How does an antibody grip a patch that is partly greasy and partly charged? On our target, a DUF1858 domain-containing protein from Thermoflexus, loops bearing tryptophan, valine and cysteine lie beside helices bearing arginine, glutamate and tyrosine. A binder has to cover the nonpolar groups without stranding the polar ones away from water. Every structure and outcome here is a computer prediction of how the proteins meet, and none has been measured.

The target sequence: MIDPEWSIEELMERYPASREILVRYGMWCPVCTLSGLETLADAARVYGVEIERLIREIESKARASS

Our starting antibody Fv: VH: QVQLVQSGAEVKKPGSSVKVSCKASGGTSRYSVISWVRQAPGQGLEWMGWILVGDGITNYAQKFQGRVIITADESSNTAYMELNSLKSEDTAVYYCAKLTIVSERRGGRVHHNFADIWGQGTMVTVSS VL: DIVLTQTPLSLPVSLGDQASISCRSSQSLLENYPIGAVHWYLQKPGQSPKLLIYKVSNRASGVPDRFSGSGSGTDFTLKISRVEAEDLGVYFCSQFGRYSELTFGAGTKLELK

Predicted complex (target, then binder):
């Protein structure tokens, strides 16, 4: 289960598929050195994206890749 | 300074495909984003899609979904845009552009992307 | 989707005039941090677009200070304090939204009367 309180860095390590989903939402933290400084919940709040939808999309992408 | 140099003009028949190249003379990094934008004669700018070079992640405008394929070859610092099933309405100048990403804090981390460097354009003429 | 509406579409001027170009977004860009900025490009006849202003009000390298940008929310403005011949061409506003989609206004042609 994806934890909203993981840092973006932790999220990408555990769910590499998250990089594409984040970037498509305009969350360019995957390409900057500051990905360890914010949580998934913080990014969702700043970008106005429903956290539950974001998690479902990441999990769905990860299942399709496995 | 990075310069984007595109392949030469092309004349195509309807139903065919075109593949335009865009070489970054100053090089690219895995974090470079190359966008493709076209302009029909006398018309405005129309975004087609972008690619994040190192990851190969793409995003296509809905209008072009299914007809456009954007790729990149990191080793040659070249991006490509292929447009299939050409129609006369696809007659346009096709530009590549490198996006610059800057970040700032506004209650959290915010990113801004804008097309800082543009290629010279490639005229593609589709004639029946 | 964000729609950028530019007005006017054609702006006839005399050299030395002040010019003002409007870009209005279909949604407030201030209330959505990732899309809170408009960028401006100038395309001179026969040339590629060139970055003029980024993040609402920042001039790109080499852009004269007679160009200024302002605005927030839904309304953004590019001003030229005294038009010179080299300023003629088509001005586009642009934004890169929270769905990572690049959007352009339809353009404003700055031309001599």
């Amino acid at each position: 289960m994806i934890d909203p309180e993981w840092s973006i860095e932790e999220l990408m390590e555990r769910y590499p598929a998250s990089r594409e989903i984040l970037v498509r939402y305009g969350m360019w933290c995957p390409v900057c050195t500051l990905s360890g400084l914010e949580t998934l919940a913080d990014a969702a709040r700043v970008y106005g994206v429903e956290i539950e939808r974001l998690i479902r999309e990441i999990e769905s992408k990860a299942r399709a890749s496995s | 300074q990075v310069q984007l140099v595109q392949s030469g003009a092309e004349v195509k028949k309807p139903g065919s495909s075109v593949k335009v190249s865009c070489k970054a003379s100053g090089g690219t990094s895995r974090y470079s984003v190359i966008s493709w934008v076209r302009q029909a004669p006398g018309q405005g700018l129309e975004w087609m899609g972008w690619i994040l070079v190192g990851d190969g992640i793409t995003n296509y405008a809905q209008k072009f979904q299914g007809r456009v394929i954007i790729t990149a070859d990191e080793s040659s610092n070249t991006a490509y845009m292929e447009l299939n099933s050409l129609k006369s309405e696809d007659t346009a100048v096709y530009y590549c552009a490198k996006l610059t990403i800057v970040s700032e804090r506004r209650g959290g981390r915010v990113h801004h992307n804008f097309a800082d460097i543009w290629g010279q354009g490639t005229m593609v003429t589709v004639s029946s | 989707d964000i729609v950028l509406t530019q007005t006017p579409l054609s702006l006839p001027v005399s050299l030395g005039d002040q010019a003002s170009i409007s870009c209005r977004s279909s949604q407030s860009l201030l209330e959505n941090y990732p899309i809170g900025a408009v960028h401006w490009y100038l395309q001179k006849p026969g040339q590629s677009p060139k970055l003029l202003i980024y993040k609402v009000s920042n001039r790109a390298s080499g852009v004269p200070d007679r160009f200024s940008g302002s605005g927030s929310g839904t309304d953004f403005t590019l001003k030229i304090s005294r038009v010179e011949a080299e300023d003629l061409g088509v001005y586009f506003c642009s934004q890169f939204g929270r769905y990572s989609e690049l959007t352009f206004g339809a353009g404003t042609k700055l031309e001599l009367k």

Numbering runs sequentially along each chain. Antibody residues are marked VH or VL, and unmarked residues are the target's. Each round modifies the reference, meaning the best design so far.

## Round 1: VH 57

We begin with VH p.Ile57Arg, in CDR-H2, where the isoleucine rests against Glu20. Under this substitution, predicted binding is far worse. The variant has no reliable pose. Arginine might seem a natural partner for glutamate, but Arg19 and Arg24 are also nearby and may repel it.

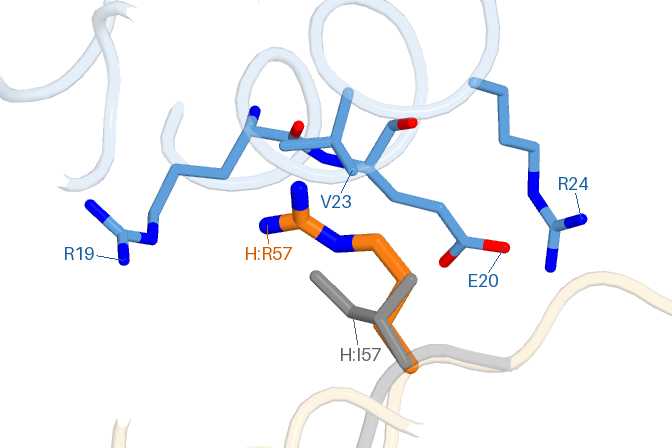
VH p.Ile57Arg near Arg19, Glu20, Val23 and Arg24, with the old side chain gray, the new one orange and target residues blue. Each close-up shows one of several predicted models, with close polar atoms joined by dashes; the text goes by what most predictions agree on, which may be fewer bonds.

## Round 2: VL 33 and 100

Next come VL p.Tyr33Arg and VL p.Ser100Gly. The tyrosine has no consistent contact, while the serine, in CDR-L3, hydrogen-bonds to Trp28 and the backbone of Val23 and Gly26, and lies against Arg24. This variant is predicted to underperform the reference badly. Its placement is uncertain. Losing the hydroxyl is a plausible cause, though the new arginine could contribute.

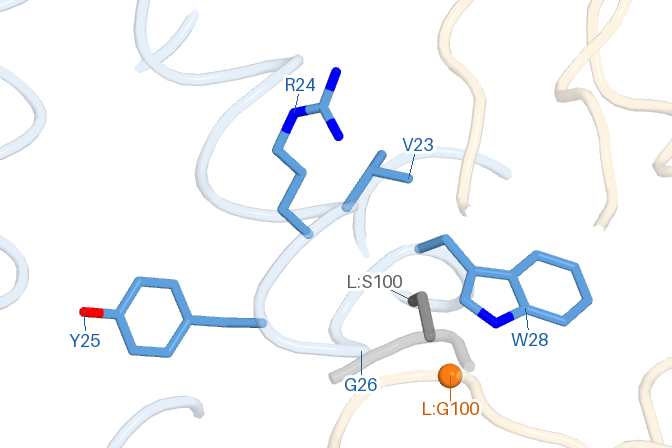
VL p.Ser100Gly beside the target stretch from Val23 to Gly26, and Trp28.

## Round 3: VH 108 and VL 34

VH p.Gly108Arg replaces a CDR-H3 glycine that grazes Val46, and VL p.Pro34Phe replaces a CDR-L1 proline that leans on Tyr47. For this pair, predicted binding goes down. Again no trustworthy pose emerges. Both substitutions add bulk, so crowding is a reasonable guess.

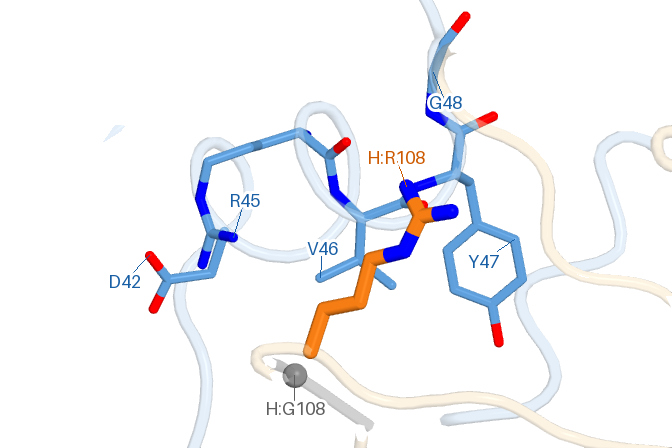
VH p.Gly108Arg with Arg45, Val46 and Tyr47.

## Round 4: VH 31 and VL 34

Now we pair VH p.Tyr31Ser with VL p.Pro34Gly. The CDR-H1 tyrosine packs against the target's Val31, and the proline against Tyr47. Under these substitutions, predicted affinity goes up, and both carry forward.

Neither new residue holds a steady contact, and VH Asn59 loses its hydrogen bond to Arg24, so the contacts do not explain the gain. Perhaps smaller residues let the loops settle more comfortably.

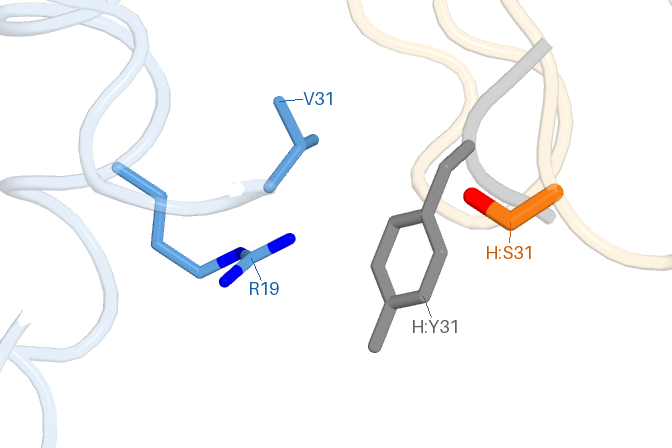
VH p.Tyr31Ser with the target's Arg19 and Val31.

## Round 5: VH 109 and VL 35

Consider VH p.Arg109Ile with VL p.Ile35Asn. The CDR-H3 arginine lies along Leu34 and Glu38, forming a salt bridge to the latter, while VL Ile35 has no regular partner. With both in place, the binder is predicted to outperform the reference, and takes over that role.

VH Ile109 packs against Leu34, Leu37 and Glu38, and VL Asn35 brushes Tyr47. An exposed salt bridge competes with water, so covering leucines may be worth more, although we cannot separate the two substitutions.

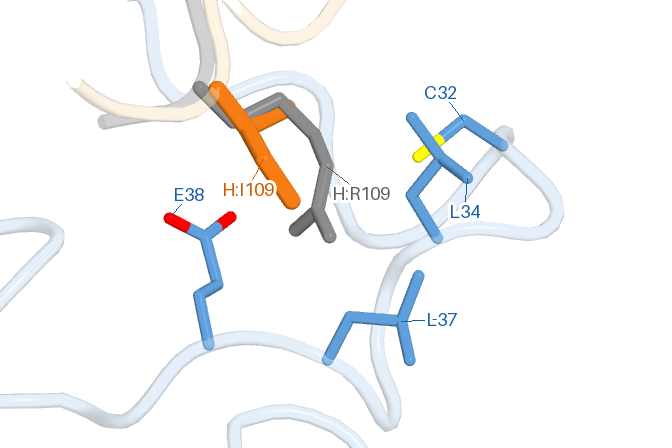
VH p.Arg109Ile among Cys32, Leu34, Leu37 and Glu38.

## Round 6: VH 31 and 101

Here we have VH p.Ser31Trp and VH p.Ile101Asp. In the current reference the serine does touch the target's Val31, and the CDR-H3 isoleucine sits against Trp28. Under this pair, modelled binding is much worse. The complex cannot be placed with confidence. Burying a carboxylate against tryptophan is probably costly, and the bulk at VH 31 may add to the trouble.

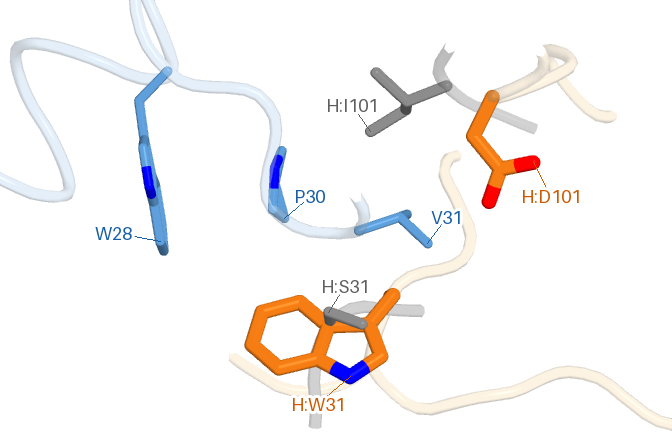
VH p.Ser31Trp and VH p.Ile101Asp around the target's Trp28, Pro30 and Val31.

## Round 7: VH 105 and 107

VH p.Arg105Ser and VH p.Gly107Phe alter CDR-H3 residues that only skim Leu37 and Arg45, respectively. The variant's computed binding falls far short of the reference.

The serine makes no lasting contact. The phenylalanine reaches Val46, and VH Ile109 picks up Asp42, Ala43 and Val46. But VH His111 loses Met27, Tyr47 and its hydrogen bond to the Cys29 backbone. The loop seems to gain peripheral contacts at the expense of central ones.

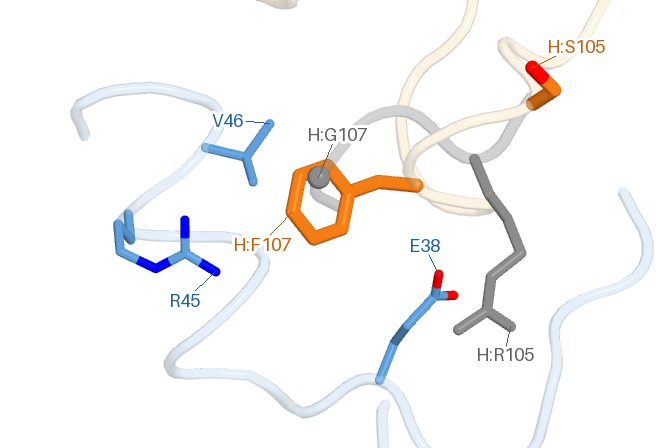
VH p.Gly107Phe and VH p.Arg105Ser near Glu38, Arg45 and Val46.

## Round 8: VH 103 and 113

Staying in CDR-H3, we try VH p.Ser103Phe and VH p.Asn113Lys. The serine lightly touches Cys32 and Leu34, and the asparagine packs against Trp28. Here, predicted binding drops sharply.

The phenylalanine meets Val31 and Cys32, while the lysine keeps Trp28 and bonds to the Gly26 backbone. Meanwhile VH His111 trades Cys29 for Gly26, and VH Ile109 leaves Leu34 for Ala43 and Tyr47. The larger side chains may be pushing the loop out of register.

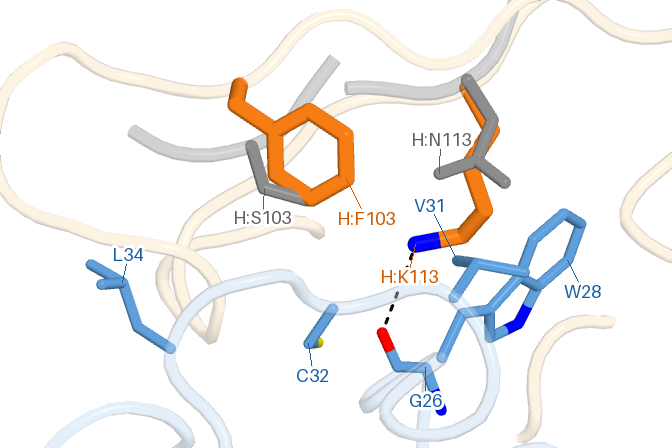
VH p.Ser103Phe and VH p.Asn113Lys with Gly26, Trp28, Val31, Cys32 and Leu34.

## Round 9: VH 33 and 111

Take VH p.Val33Trp with VH p.His111Trp. The valine touches Trp28. The histidine nestles among Met27, Trp28, Cys29, Cys32 and Tyr47, hydrogen-bonding to the backbone of Trp28 and Cys29 and, through its own backbone, to Tyr47. Under these substitutions, expected affinity falls steeply.

The whole pose shifts. VH Trp33 lands on Val23 and Pro30, VH Trp111 contacts Gly26, Trp28 and Cys29, and VH Trp50 loses Trp28. There is probably too little room for both new rings.

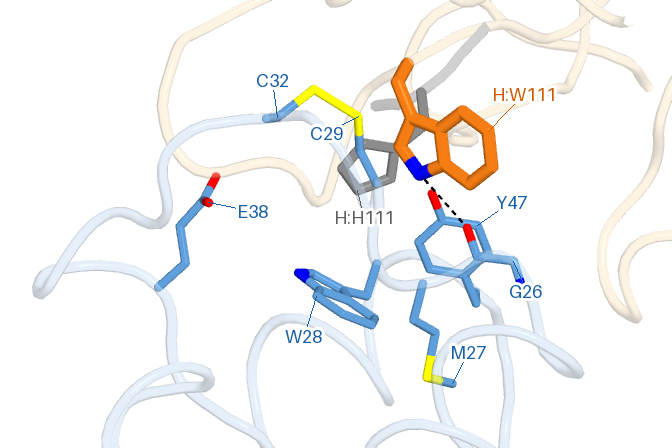
VH p.His111Trp amid Gly26, Met27, Trp28, Cys29, Cys32 and Tyr47.

## Round 10: VH 113

VH p.Asn113Pro comes alone, at a position facing Trp28. With proline in place, the binder is predicted to beat the reference, and we keep it.

The Trp28 contact remains and VH Ile101 gains Val31, although VH Ile57 loses Val23 and VH His111 gives up its bonds to the Trp28 and Cys29 backbone. Proline offers a compact nonpolar face and may stiffen the loop, a combination that the lysine tried here lacks.

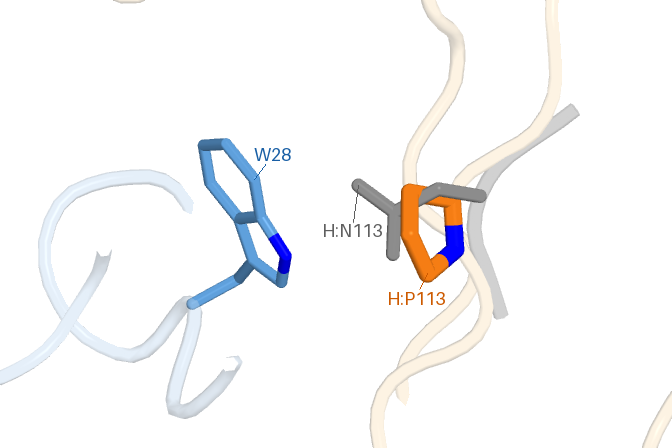
VH p.Asn113Pro next to Trp28.

## Round 11: VH 111 and VL 100

Now come VH p.His111Lys and VL p.Ser100Ala. The histidine still spans Met27, Trp28, Cys29, Cys32 and Tyr47, and the serine hydrogen-bonds to the backbone of Val23, Arg24 and Gly26. Under this pair, binding is predicted to be far poorer.

The lysine keeps Trp28, Cys29 and Cys32 but loses Met27 and Tyr47, and the alanine merely rests on Trp28. Either the missing ring or the missing hydroxyl could account for this.

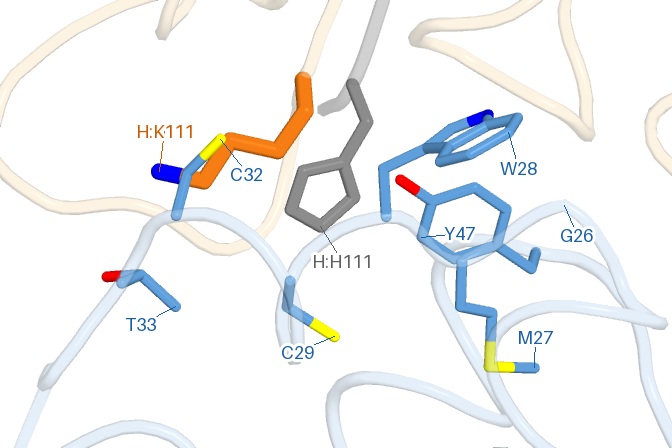
VH p.His111Lys with Met27, Trp28, Cys29, Cys32 and Tyr47.

## Round 12: VH 109 and VL 99

VH p.Ile109Tyr changes the residue covering Leu34 and Glu38, and VL p.Tyr99Asp changes the one lying against Tyr25. In the prediction, this variant trails the reference by a wide margin.

VH Tyr109 keeps the same partners, but VL Asp99 only grazes Arg24, and VH His111 moves from Met27 and Tyr47 toward Leu34 and Glu38. Lost aromatic packing and a displaced histidine are both plausible causes.

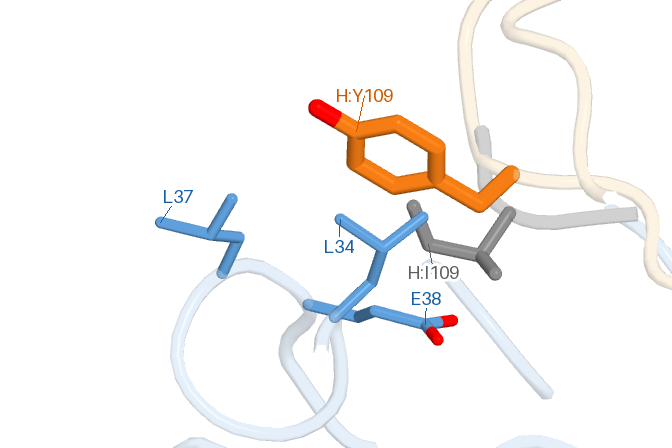
VH p.Ile109Tyr beside Leu34, Leu37 and Glu38.

## Round 13: VH 102 and VL 36

VH p.Val102Ile and VL p.Gly36Leu involve CDR-H3 and CDR-L1 residues with no steady hold on the target. For this pair, computed binding goes up, giving us a new reference.

The new residues make no steady contact either, but VL Leu30 now packs against Tyr47. The effect is presumably indirect, with one or both side chains supporting the loops from behind.

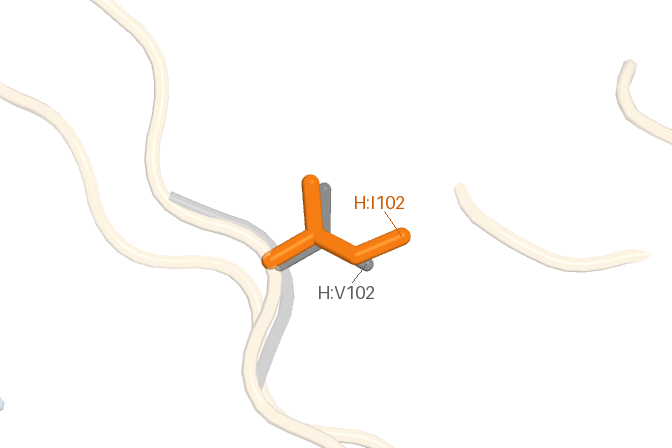
VH p.Val102Ile, with no target residue close enough to be drawn.

## Round 14: VL 100

We return to VL p.Ser100Gly, this time alone. The serine bonds to the backbone of Val23 and Gly26 and lies against Arg24. Under this substitution, predicted affinity goes down dramatically.

Glycine retains just a faint touch on Arg24. Together with the earlier glycine and alanine variants, this suggests that the hydroxyl anchors CDR-L3 to the target's backbone.

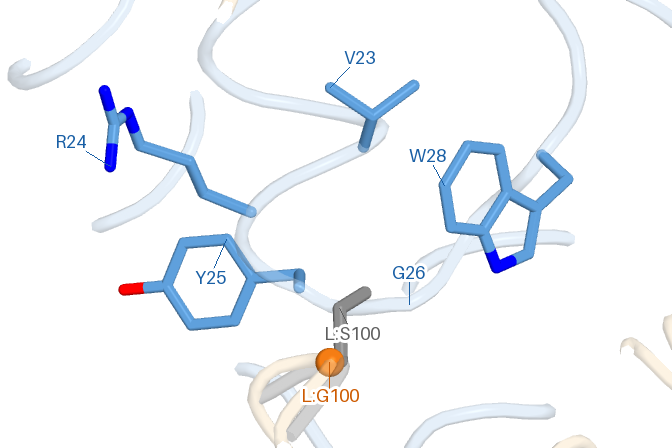
VL p.Ser100Gly with Val23, Arg24, Tyr25, Gly26 and Trp28.

## Round 15: VL 98

VL p.Arg98Val replaces a CDR-L3 arginine in loose contact with Arg24, Tyr25, Gly26, Tyr47 and Gly48. With valine in place, the binder is expected to do far worse than the reference.

Valine still skims Arg24 through Gly26 but cannot reach Tyr47 or Gly48. Such light contacts hardly explain so large a loss, so the arginine may also help shape the loop.

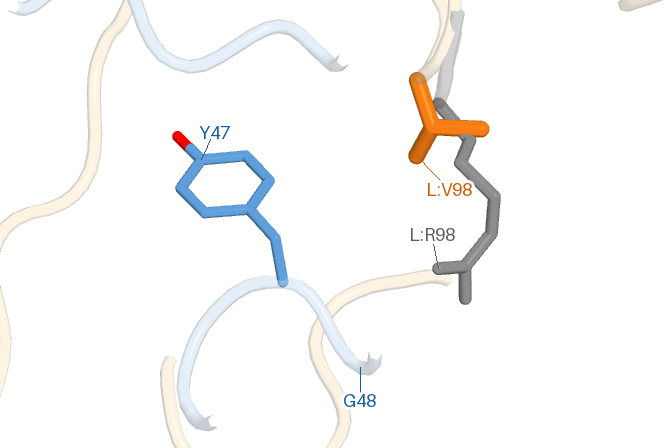
VL p.Arg98Val near Tyr47 and Gly48.

## Round 16: VH 59 and 103

VH p.Asn59Tyr and VH p.Ser103Glu change residues that sit lightly on Arg24 and on Cys32 and Leu34, respectively. Under this pair, modelled binding is worse.

The tyrosine packs against Arg24, while the glutamate contacts Cys32 through Leu34 and hydrogen-bonds to Thr33 and the Leu34 backbone. Yet VH His111 swaps packing on Tyr47 for a hydrogen bond, VL Leu30 loses Tyr47, and VL Tyr33 loses Val46. The new bonds may not repay that lost packing and the cost of stripping water from a carboxylate.

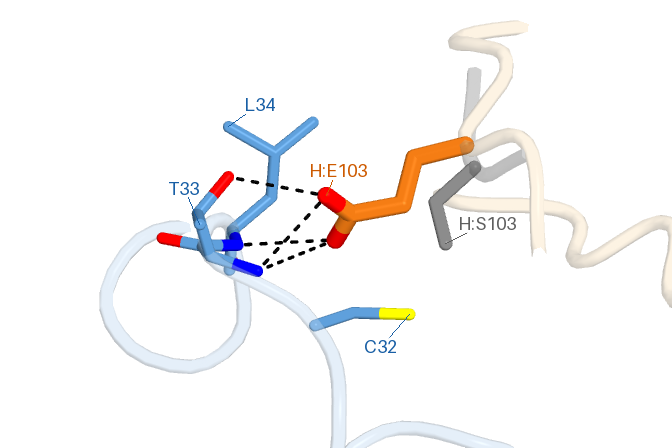
VH p.Ser103Glu against Cys32, Thr33 and Leu34.

## What this target asks of a binder

The best design overall is the reference from round 13: VH: QVQLVQSGAEVKKPGSSVKVSCKASGGTSRSSVISWVRQAPGQGLEWMGWILVGDGITNYAQKFQGRVIITADESSNTAYMELNSLKSEDTAVYYCAKLTIISERRGGIVHHPFADIWGQGTMVTVSS VL: DIVLTQTPLSLPVSLGDQASISCRSSQSLLENYGNLAVHWYLQKPGQSPKLLIYKVSNRASGVPDRFSGSGSGTDFTLKISRVEAEDLGVYFCSQFGRYSELTFGAGTKLELK

It carries VH p.Tyr31Ser, p.Val102Ile, p.Arg109Ile and p.Asn113Pro, with VL p.Pro34Gly, p.Ile35Asn and p.Gly36Leu. Its predicted binding is far better than the starting antibody's, and its interface is modelled with confidence.

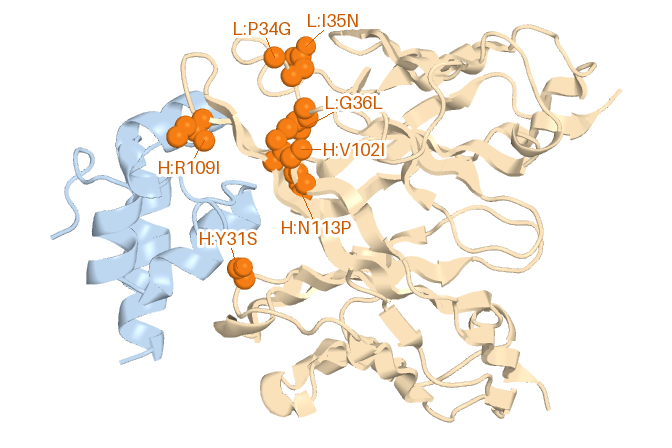
The final complex, with the target pale blue, the binder pale orange and the side chains changed from the start as orange spheres.

The predictions favor a close nonpolar fit around Trp28, supplied by VH Val33, Trp50, Ile101 and Pro113, with VH His111 reaching from the Trp28 loop across to Tyr47. They favor isoleucine at VH 109 over Leu34, isoleucine at VH 57 beside the salt bridge from VH Asp55 to Arg19, and a small residue at VH 31. On VL, they favor the Ser100 hydroxyl against the backbone of Val23 and Gly26, an aromatic Tyr99 on Tyr25, and keeping Arg98. The evidence is clearest for VH 57 and 113 and VL 98 and 100, each changed alone.

They disfavor new charges or oversized rings near Trp28, and extra contacts that come at the price of dislodging VH His111 or uncovering Tyr47.